Mutations in a minibinder against Protein yippee-like

The target was Protein yippee-like, from Petrosaviidae.

Target sequence: MGLLFLERLEGEGVFRCRRCRVDAASKDAIISRDFYGRSGRAYLFDHVVNICLGPNEDRYLVTGLHTVNDIYCSCCQQILGWRYEKAYEQSQKYKEGKYILERARMVKDG

Starting binder sequence: NELLDFLDKIENADVEEGAIKLDQIADYVDFVFDRISDRARILILELFKEIREGKIDKEIFMRKLKEFVALMKEFVRRELQ

Computed backbone of the complex, before any changes:
């Protein structure tokens, strides 16, 4: 049994993988639109679908030590962003378990 | 350019808003950390140390922030060419 079941997001304001158009996140899951990453503007989400996570990597960021994973589209394997697995500084813990999706890797309805 | 526009907003912010906006570009700064100047590296690390510790002298923090933003705008402009 090797079937891939993709989750569908309902409603308007769905962000999809730019390459294969599978659903990735609803606008309703946006925590912040004001992040910037390596590819420019990025959005912080509390929920995403149809993704796979890369290995945990510990990084000493300017904001302190973090453990992060890359996010890949489960359908086409395009890198979409990264996830904060753990933040060791108290001021950064609001990011734990949250997902950054880069706008350059997505398309959206509307 | 959206990033240059955002850097302008940081430059014109007060201390509290500047700290929030600085956090929002931190991942970009980490991505380019090895390519920015030594002075910019020192400034960003000092700025985040002050934010983390909660011991902010407004005048000193804003001076460092404005200098950091100026260095970052120059870096970003160079990368666009």
């Amino acid at each position: 049994m090797g079937l891939l079941f993709l989750e569908r997001l309902e409603g308007e304001g769905v962000f999809r993988c730019r390459r294969c158009r599978v659903d990735a996140a609803s606008k309703d899951a946006i925590i912040s639109r004001d992040f910037y990453g390596r590819s420019g503007r990025a959005y912080l989400f509390d929920h995403v679908v149809n993704i796979c996570l890369g290995p945990n990597e510990d990084r000493y960021l300017v904001t302190g030590l973090h453990t992060v994973n890359d996010i890949y589209c489960s359908c086409c394997q395009q890198i979409l962003g990264w996830r904060y697995e753990k933040a060791y500084e108290q001021s950064q813990k609001y990011k734990e378990g949250k997902y950054i999706l880069e706008r350059a890797r997505m398309v959206k309805d509307g | 350019n959206e990033l240059l526009d955002f850097l302008d907003k940081i430059e014109n912010a007060d201390v509290e808003e500047g700290a929030i906006k600085l956090d929002q570009i931190a991942d970009y700064v980490d991505f380019v950390f090895d390519r920015i100047s030594d002075r910019a590296r020192i400034l960003i690390l000092e700025l985040f140390k002050e934010i983390r510790e909660g011991k902010i002298d407004k005048e000193i923090f804003m001076r460092k922030l404005k200098e950091f933003v100026a260095l970052m705008k120059e870096f970003v402009r160079r990368e666009l060419q």

All structures and binding effects described here were computed, not measured.

Mutant Y28L had a predicted affinity similar to that of the starting design, which remained the incumbent. Leucine in helix 2 lost the tyrosine's contact with target G37 but still lay against target Y36. It also kept the hydrogen bond to Y36, which joins the two backbones and needs no aromatic ring.

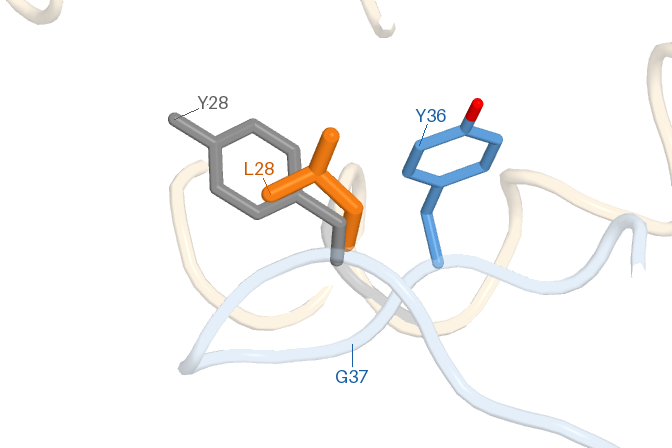
Y28L beside target Y36 and G37, with the old side chain gray, the new one orange and target residues blue. These views use one predicted model apiece and draw its polar contacts as dashes; the text counts only contacts that most of the models share.

F6M in helix 1 with D30N in helix 2 strongly disfavored predicted binding. Binder F6 had rested on target Y36, while D30 had touched target L61 and V62 and hydrogen-bonded to the V62 backbone. The mutant could not be placed reliably, and neither mutation could be singled out.

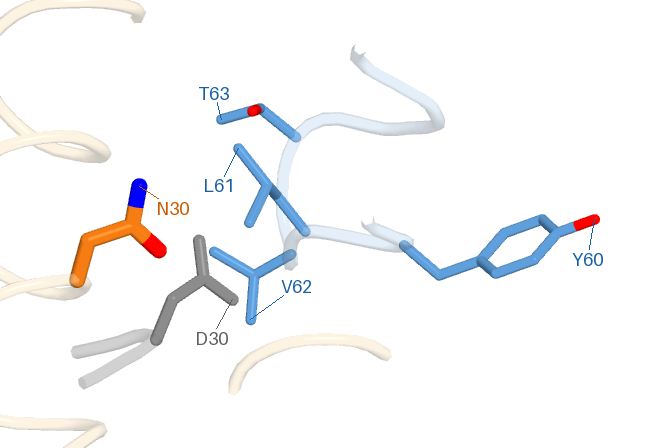
D30N overlaid on the incumbent's pose, near target L61 and V62.

The Y28L, F48A mutant was predicted to bind about as well as the incumbent. Binder L28 now touched only target G37, and A48 in helix 3 kept target V62 but lost T63. Binder D30 and F33 stopped packing against V62, while D23 gained a hydrogen bond to T63 that may have offset the losses.

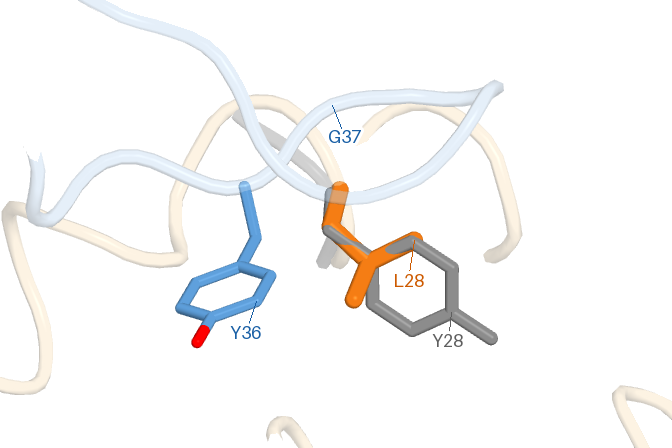
Y28L with target Y36 and G37.

For mutant F6Y, Y28Q, D30E, predicted affinity was lower than the incumbent's. The mutations altered both aromatic side chains lying against target Y36 and lengthened the acid beside target L61. Added polarity may have suited the Y36 ring poorly, but the modelled arrangement was too uncertain to tell.

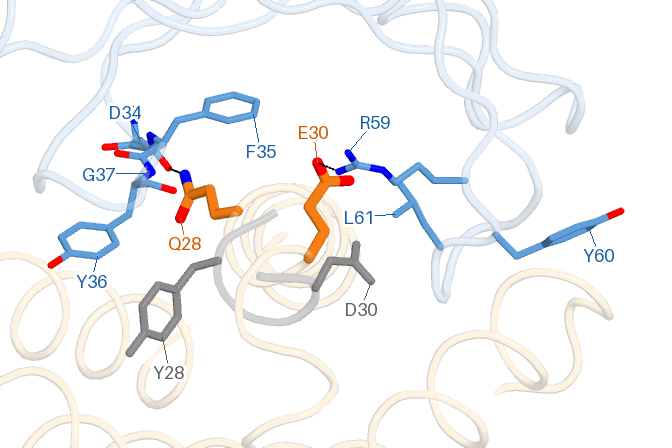
Y28Q and D30E near target Y36, G37 and L61.

V32K in helix 2 weighed heavily against predicted binding. The valine had made no consistent target contact and the mutant had no dependable placement, so contacts did not explain the result. A charge replacing a hydrophobic side chain may have disturbed the binder's own fold.

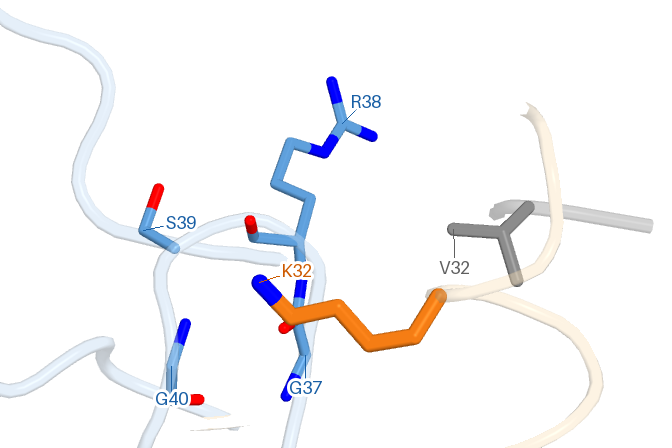
V32K superimposed on the incumbent's pose, near target G37, R38 and S39.

The A26L, Y28Q, F48L mutant was a far weaker predicted binder than the incumbent. Binder A26 in helix 2 had only grazed target V62 and T63, where F48 also rested, and Y28 had covered target Y36 and G37. Crowding at position 26 was plausible, but no trustworthy complex emerged to separate the effects.

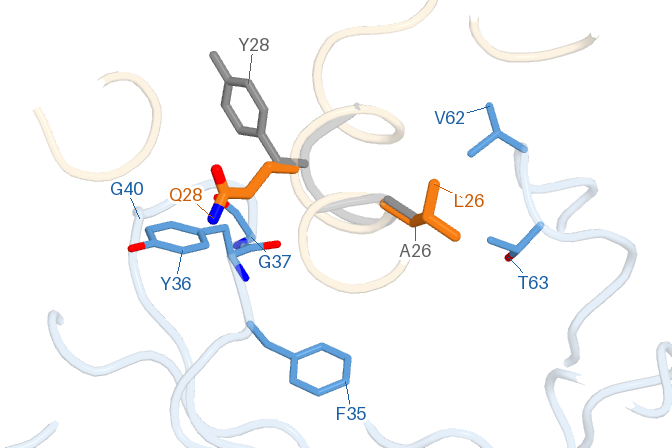
Y28Q and A26L overlaid on the incumbent's pose, with target Y36, G37, V62 and T63.

Mutant D30M had lower predicted affinity than the incumbent. A methionine side chain is poorly suited to replace the aspartate's hydrogen bond to the backbone of target V62. That could account for the decline, although the mutant's position on the target was unresolved.

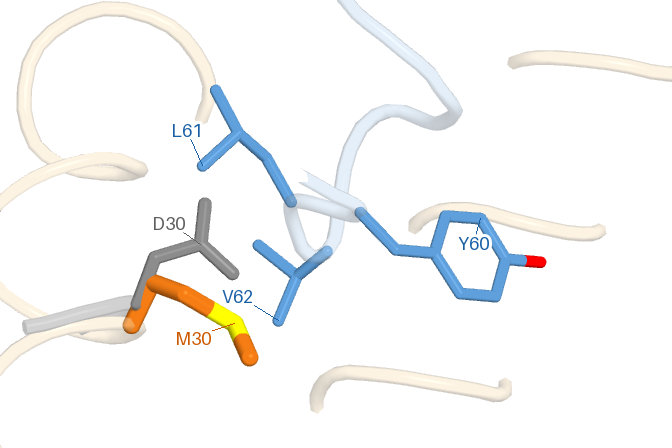
D30M beside target Y60, L61 and V62.

A26F with F31E, both in helix 2, greatly weakened predicted binding. One mutation put a bulky ring close to target V62 and T63, and the other removed the ring lying against target R38. Glutamate might have paired with that arginine, but no reliable structure showed this or revealed which mutation cost more.

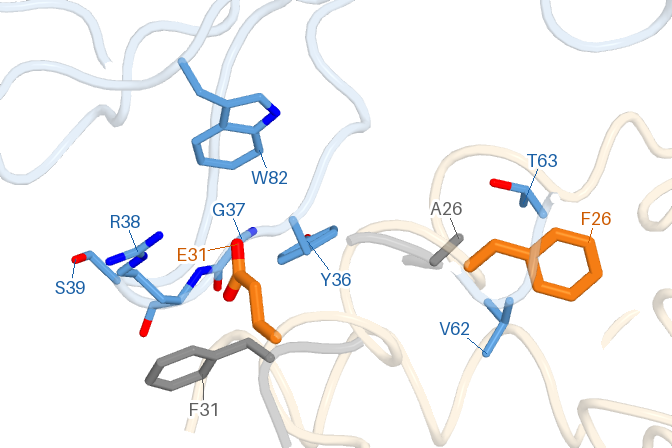
A26F and F31E laid over the incumbent's pose, with target R38, V62 and T63.

The D23V mutant was predicted to bind more weakly than the incumbent. Binder D23 in helix 2 had hydrogen-bonded to target Q92 and Y94, which a valine side chain cannot do. Losing those bonds was the likely cause, though the mutant's placement was uncertain.

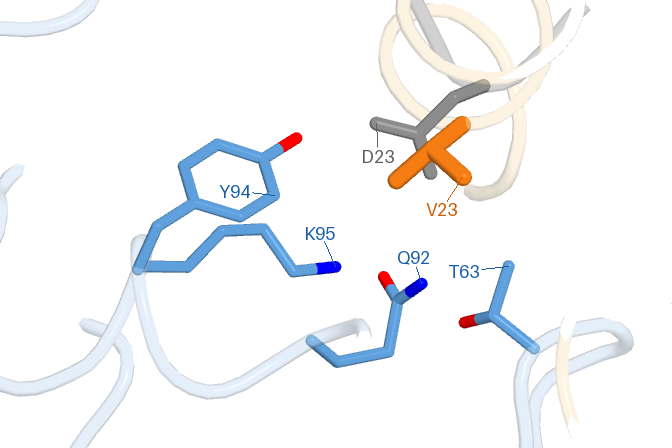
D23V near target Q92, Y94 and K95.

For mutant L3I, D27Y, computed affinity fell far below the incumbent's. Binder L3 in helix 1 had touched target Y36, and D27 in helix 2 had sat against target W82 while hydrogen-bonding to Y84. Tyrosine was perhaps too large for that site, but the complex was poorly defined and L3I could also have contributed.

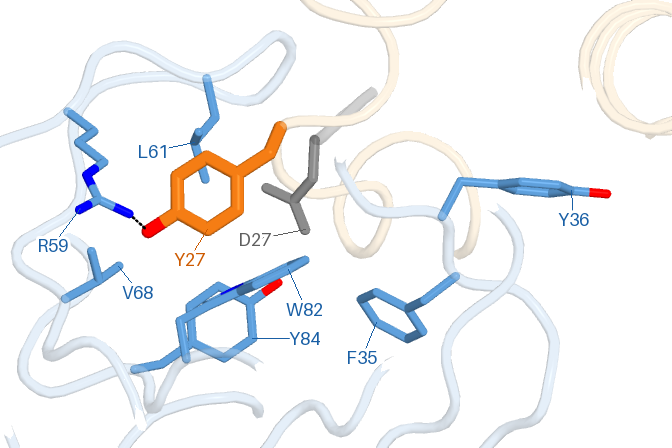
D27Y among target F35, L61, W82 and Y84.

D30E alone had a neutral influence on predicted binding and was not kept. Glutamate preserved the contact with target L61 and the hydrogen bond to the V62 backbone, but no longer packed against V62. Binder E2 gained a salt bridge to target R103, and binder R52 a hydrogen bond to the V62 backbone, without net benefit.

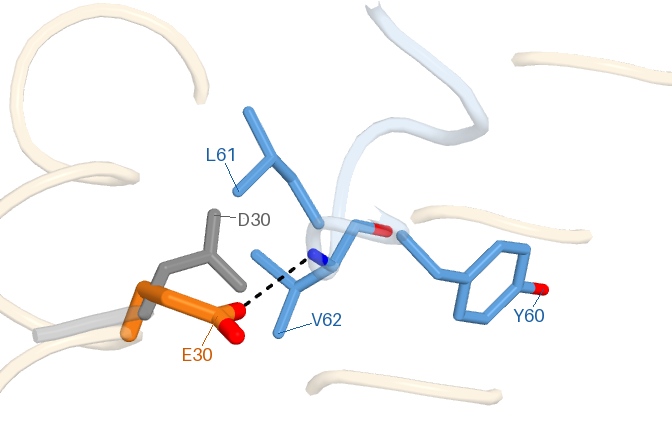
D30E beside target Y60, L61 and V62.

The F31Y mutant was a stronger predicted binder than the incumbent and replaced it. Tyrosine lay against target R38 as phenylalanine had, and either ring offers a flat face suited to arginine. The added hydroxyl showed no hydrogen bond to the target, so the contacts left the gain unexplained.

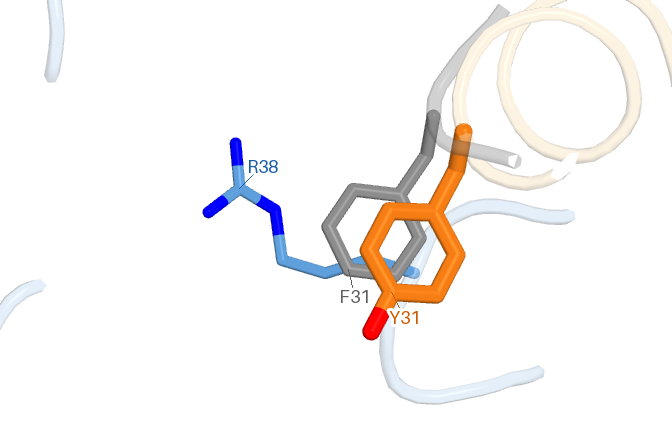
F31Y beside target R38.

Mutant A19K, D30S, Y31F had far higher predicted affinity and became the incumbent, with phenylalanine restored at position 31. Binder S30 kept the contact with target L61 and the hydrogen bond to the V62 backbone, though it no longer packed against V62. Binder K19 in helix 2, like the alanine before it, made no lasting target contact. Binder A26 settled against target T63, and D23 lost a salt bridge to target K95. A small, neutral hydrogen-bonding group may be cheaper to bury here than an acid, but no mutant isolated the serine.

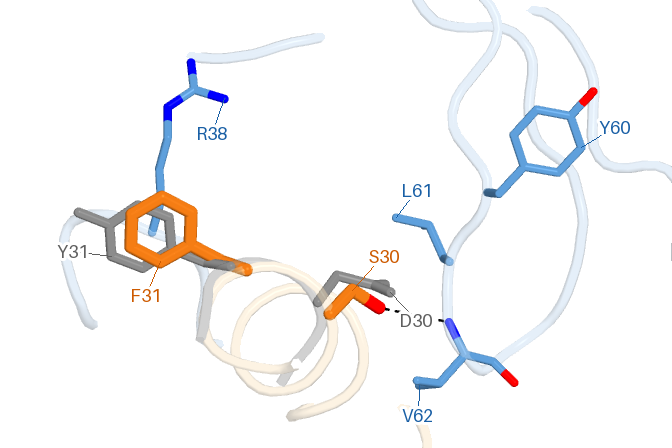
D30S and Y31F with target R38, L61 and V62.

D23E, S30A and I44K together strongly disfavored predicted binding. They lengthened the acid facing target Q92 and Y94, removed the hydroxyl beside the target V62 backbone, and put a charge where binder I44 in helix 3 had rested on V62. Any of these could have hurt, and no dependable binding arrangement was found.

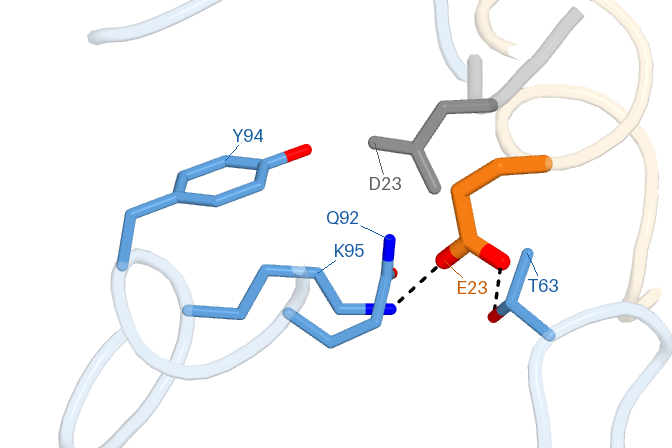
D23E near target Q92, Y94 and K95.

The single mutant D23E was also a far weaker predicted binder than the incumbent. Glutamate kept the hydrogen bond to target Q92 but lost the one to Y94. Binder F6, Q24 and A26 also lost contact with target D34, F35 and T63, respectively. Since the charge was unchanged, the site appeared to depend on aspartate's shorter reach.

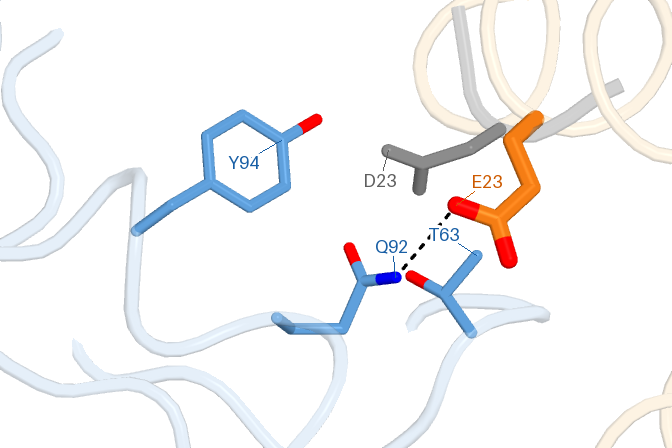
D23E with target T63, Q92 and Y94.

For mutant L3P, Q24M, A26Q, modelled affinity was much lower than the incumbent's. Binder P3 and M24 retained their predecessors' contacts around target D34, F35 and Y36, and Q26 added hydrogen bonds to target T63 and Q92. However, binder Y28 lost its backbone bond to Y36, E2 lost its salt bridge to target R41, and binder K9 came close to that like charge. Proline may have distorted helix 1, though its effect was not isolated.

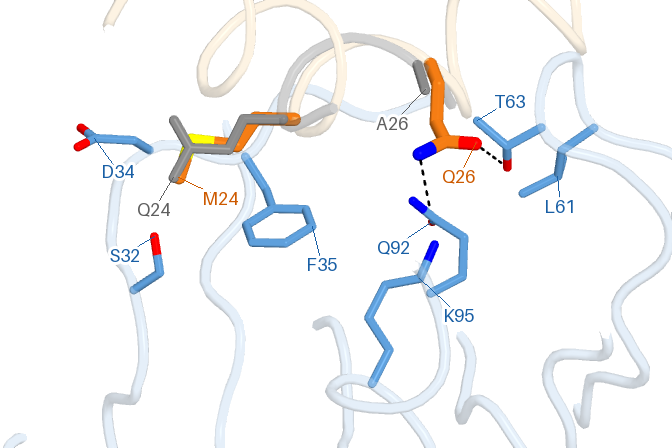
Q24M and A26Q with target D34, F35, T63 and Q92.

Q24N in helix 2 with I44V in helix 3 favored predicted binding, and both were carried forward. Binder N24 gave up target F35 but kept the D34 contact and the backbone bond to Y36. Binder V44 still touched target V62, now joined by binder V29, while A26 came away from target T63. The shorter side chains may have let the helices settle around V62, but neither could be credited alone.

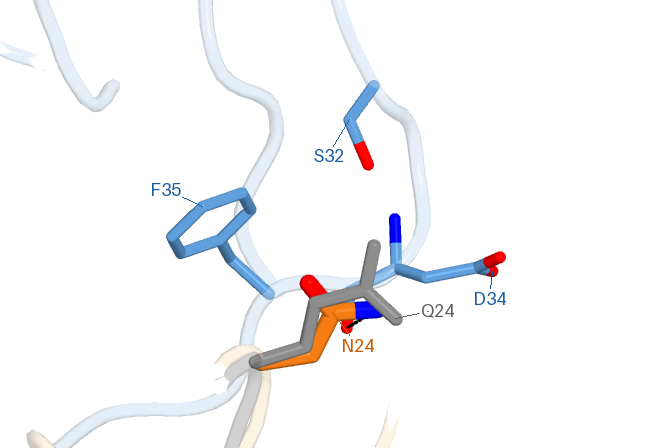
Q24N near target S32, D34 and F35.

The E2R, F31Y mutant was predicted to bind far more weakly than the incumbent. In helix 1, the salt bridge from binder E2 to target R41 gave way to neighbouring positive charges. Binder Y31 stayed against target R38, and N24 picked up target F35. Repulsion seemed the likelier cause, since F31Y had helped in an earlier background, but E2R was not tried alone.

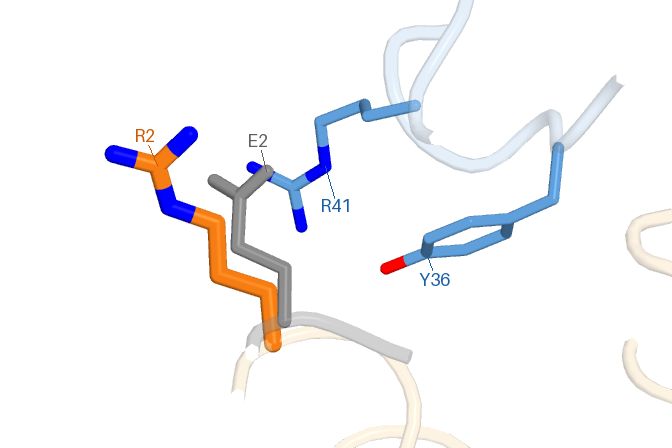
E2R beside target Y36 and R41.

The best design carried A19K, Q24N, D30S and I44V. It was predicted to bind far better than the starting design, with a confidently modelled interface.

Final binder sequence: NELLDFLDKIENADVEEGKIKLDNIADYVSFVFDRISDRARILVLELFKEIREGKIDKEIFMRKLKEFVALMKEFVRRELQ

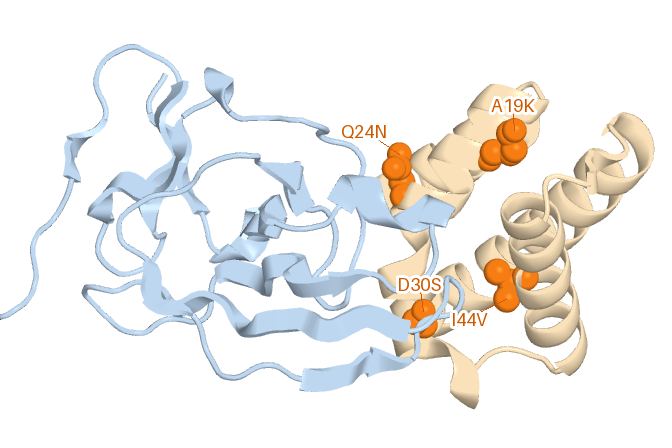
The whole final complex, with the target pale blue, the binder pale orange and side chains that differ from the start as orange spheres.

The predictions favored an interface carried by helix 2, with short polar side chains at its hydrogen-bonding sites. Aspartate at binder position 23 reached target Q92 and Y94, and both glutamate and valine did worse. Binder D27 bonded to target W82 and Y84. Position 30 appeared to need a hydrogen-bonding partner for the target V62 backbone, with serine in the best design.

The favored design also covered target Y36 with binder L3, F6, I25 and Y28, and held its backbone through N24 and Y28. Hydrophobic binder residues V29, F33, V44, L45 and F48 surrounded target V62, although the rings at positions 28 and 48 could be given up with little predicted change. An aromatic ring at binder position 31 met target R38, an acid at position 2 paired with target R41, and binder R52 lay against target E89.

The predictions argued against lysine at binder position 32 and methionine at 30. Less certainly, because these came only in combinations, they also argued against positive charge at 2 or 44, proline at 3, an acid at 31, and larger side chains at 26 or 27.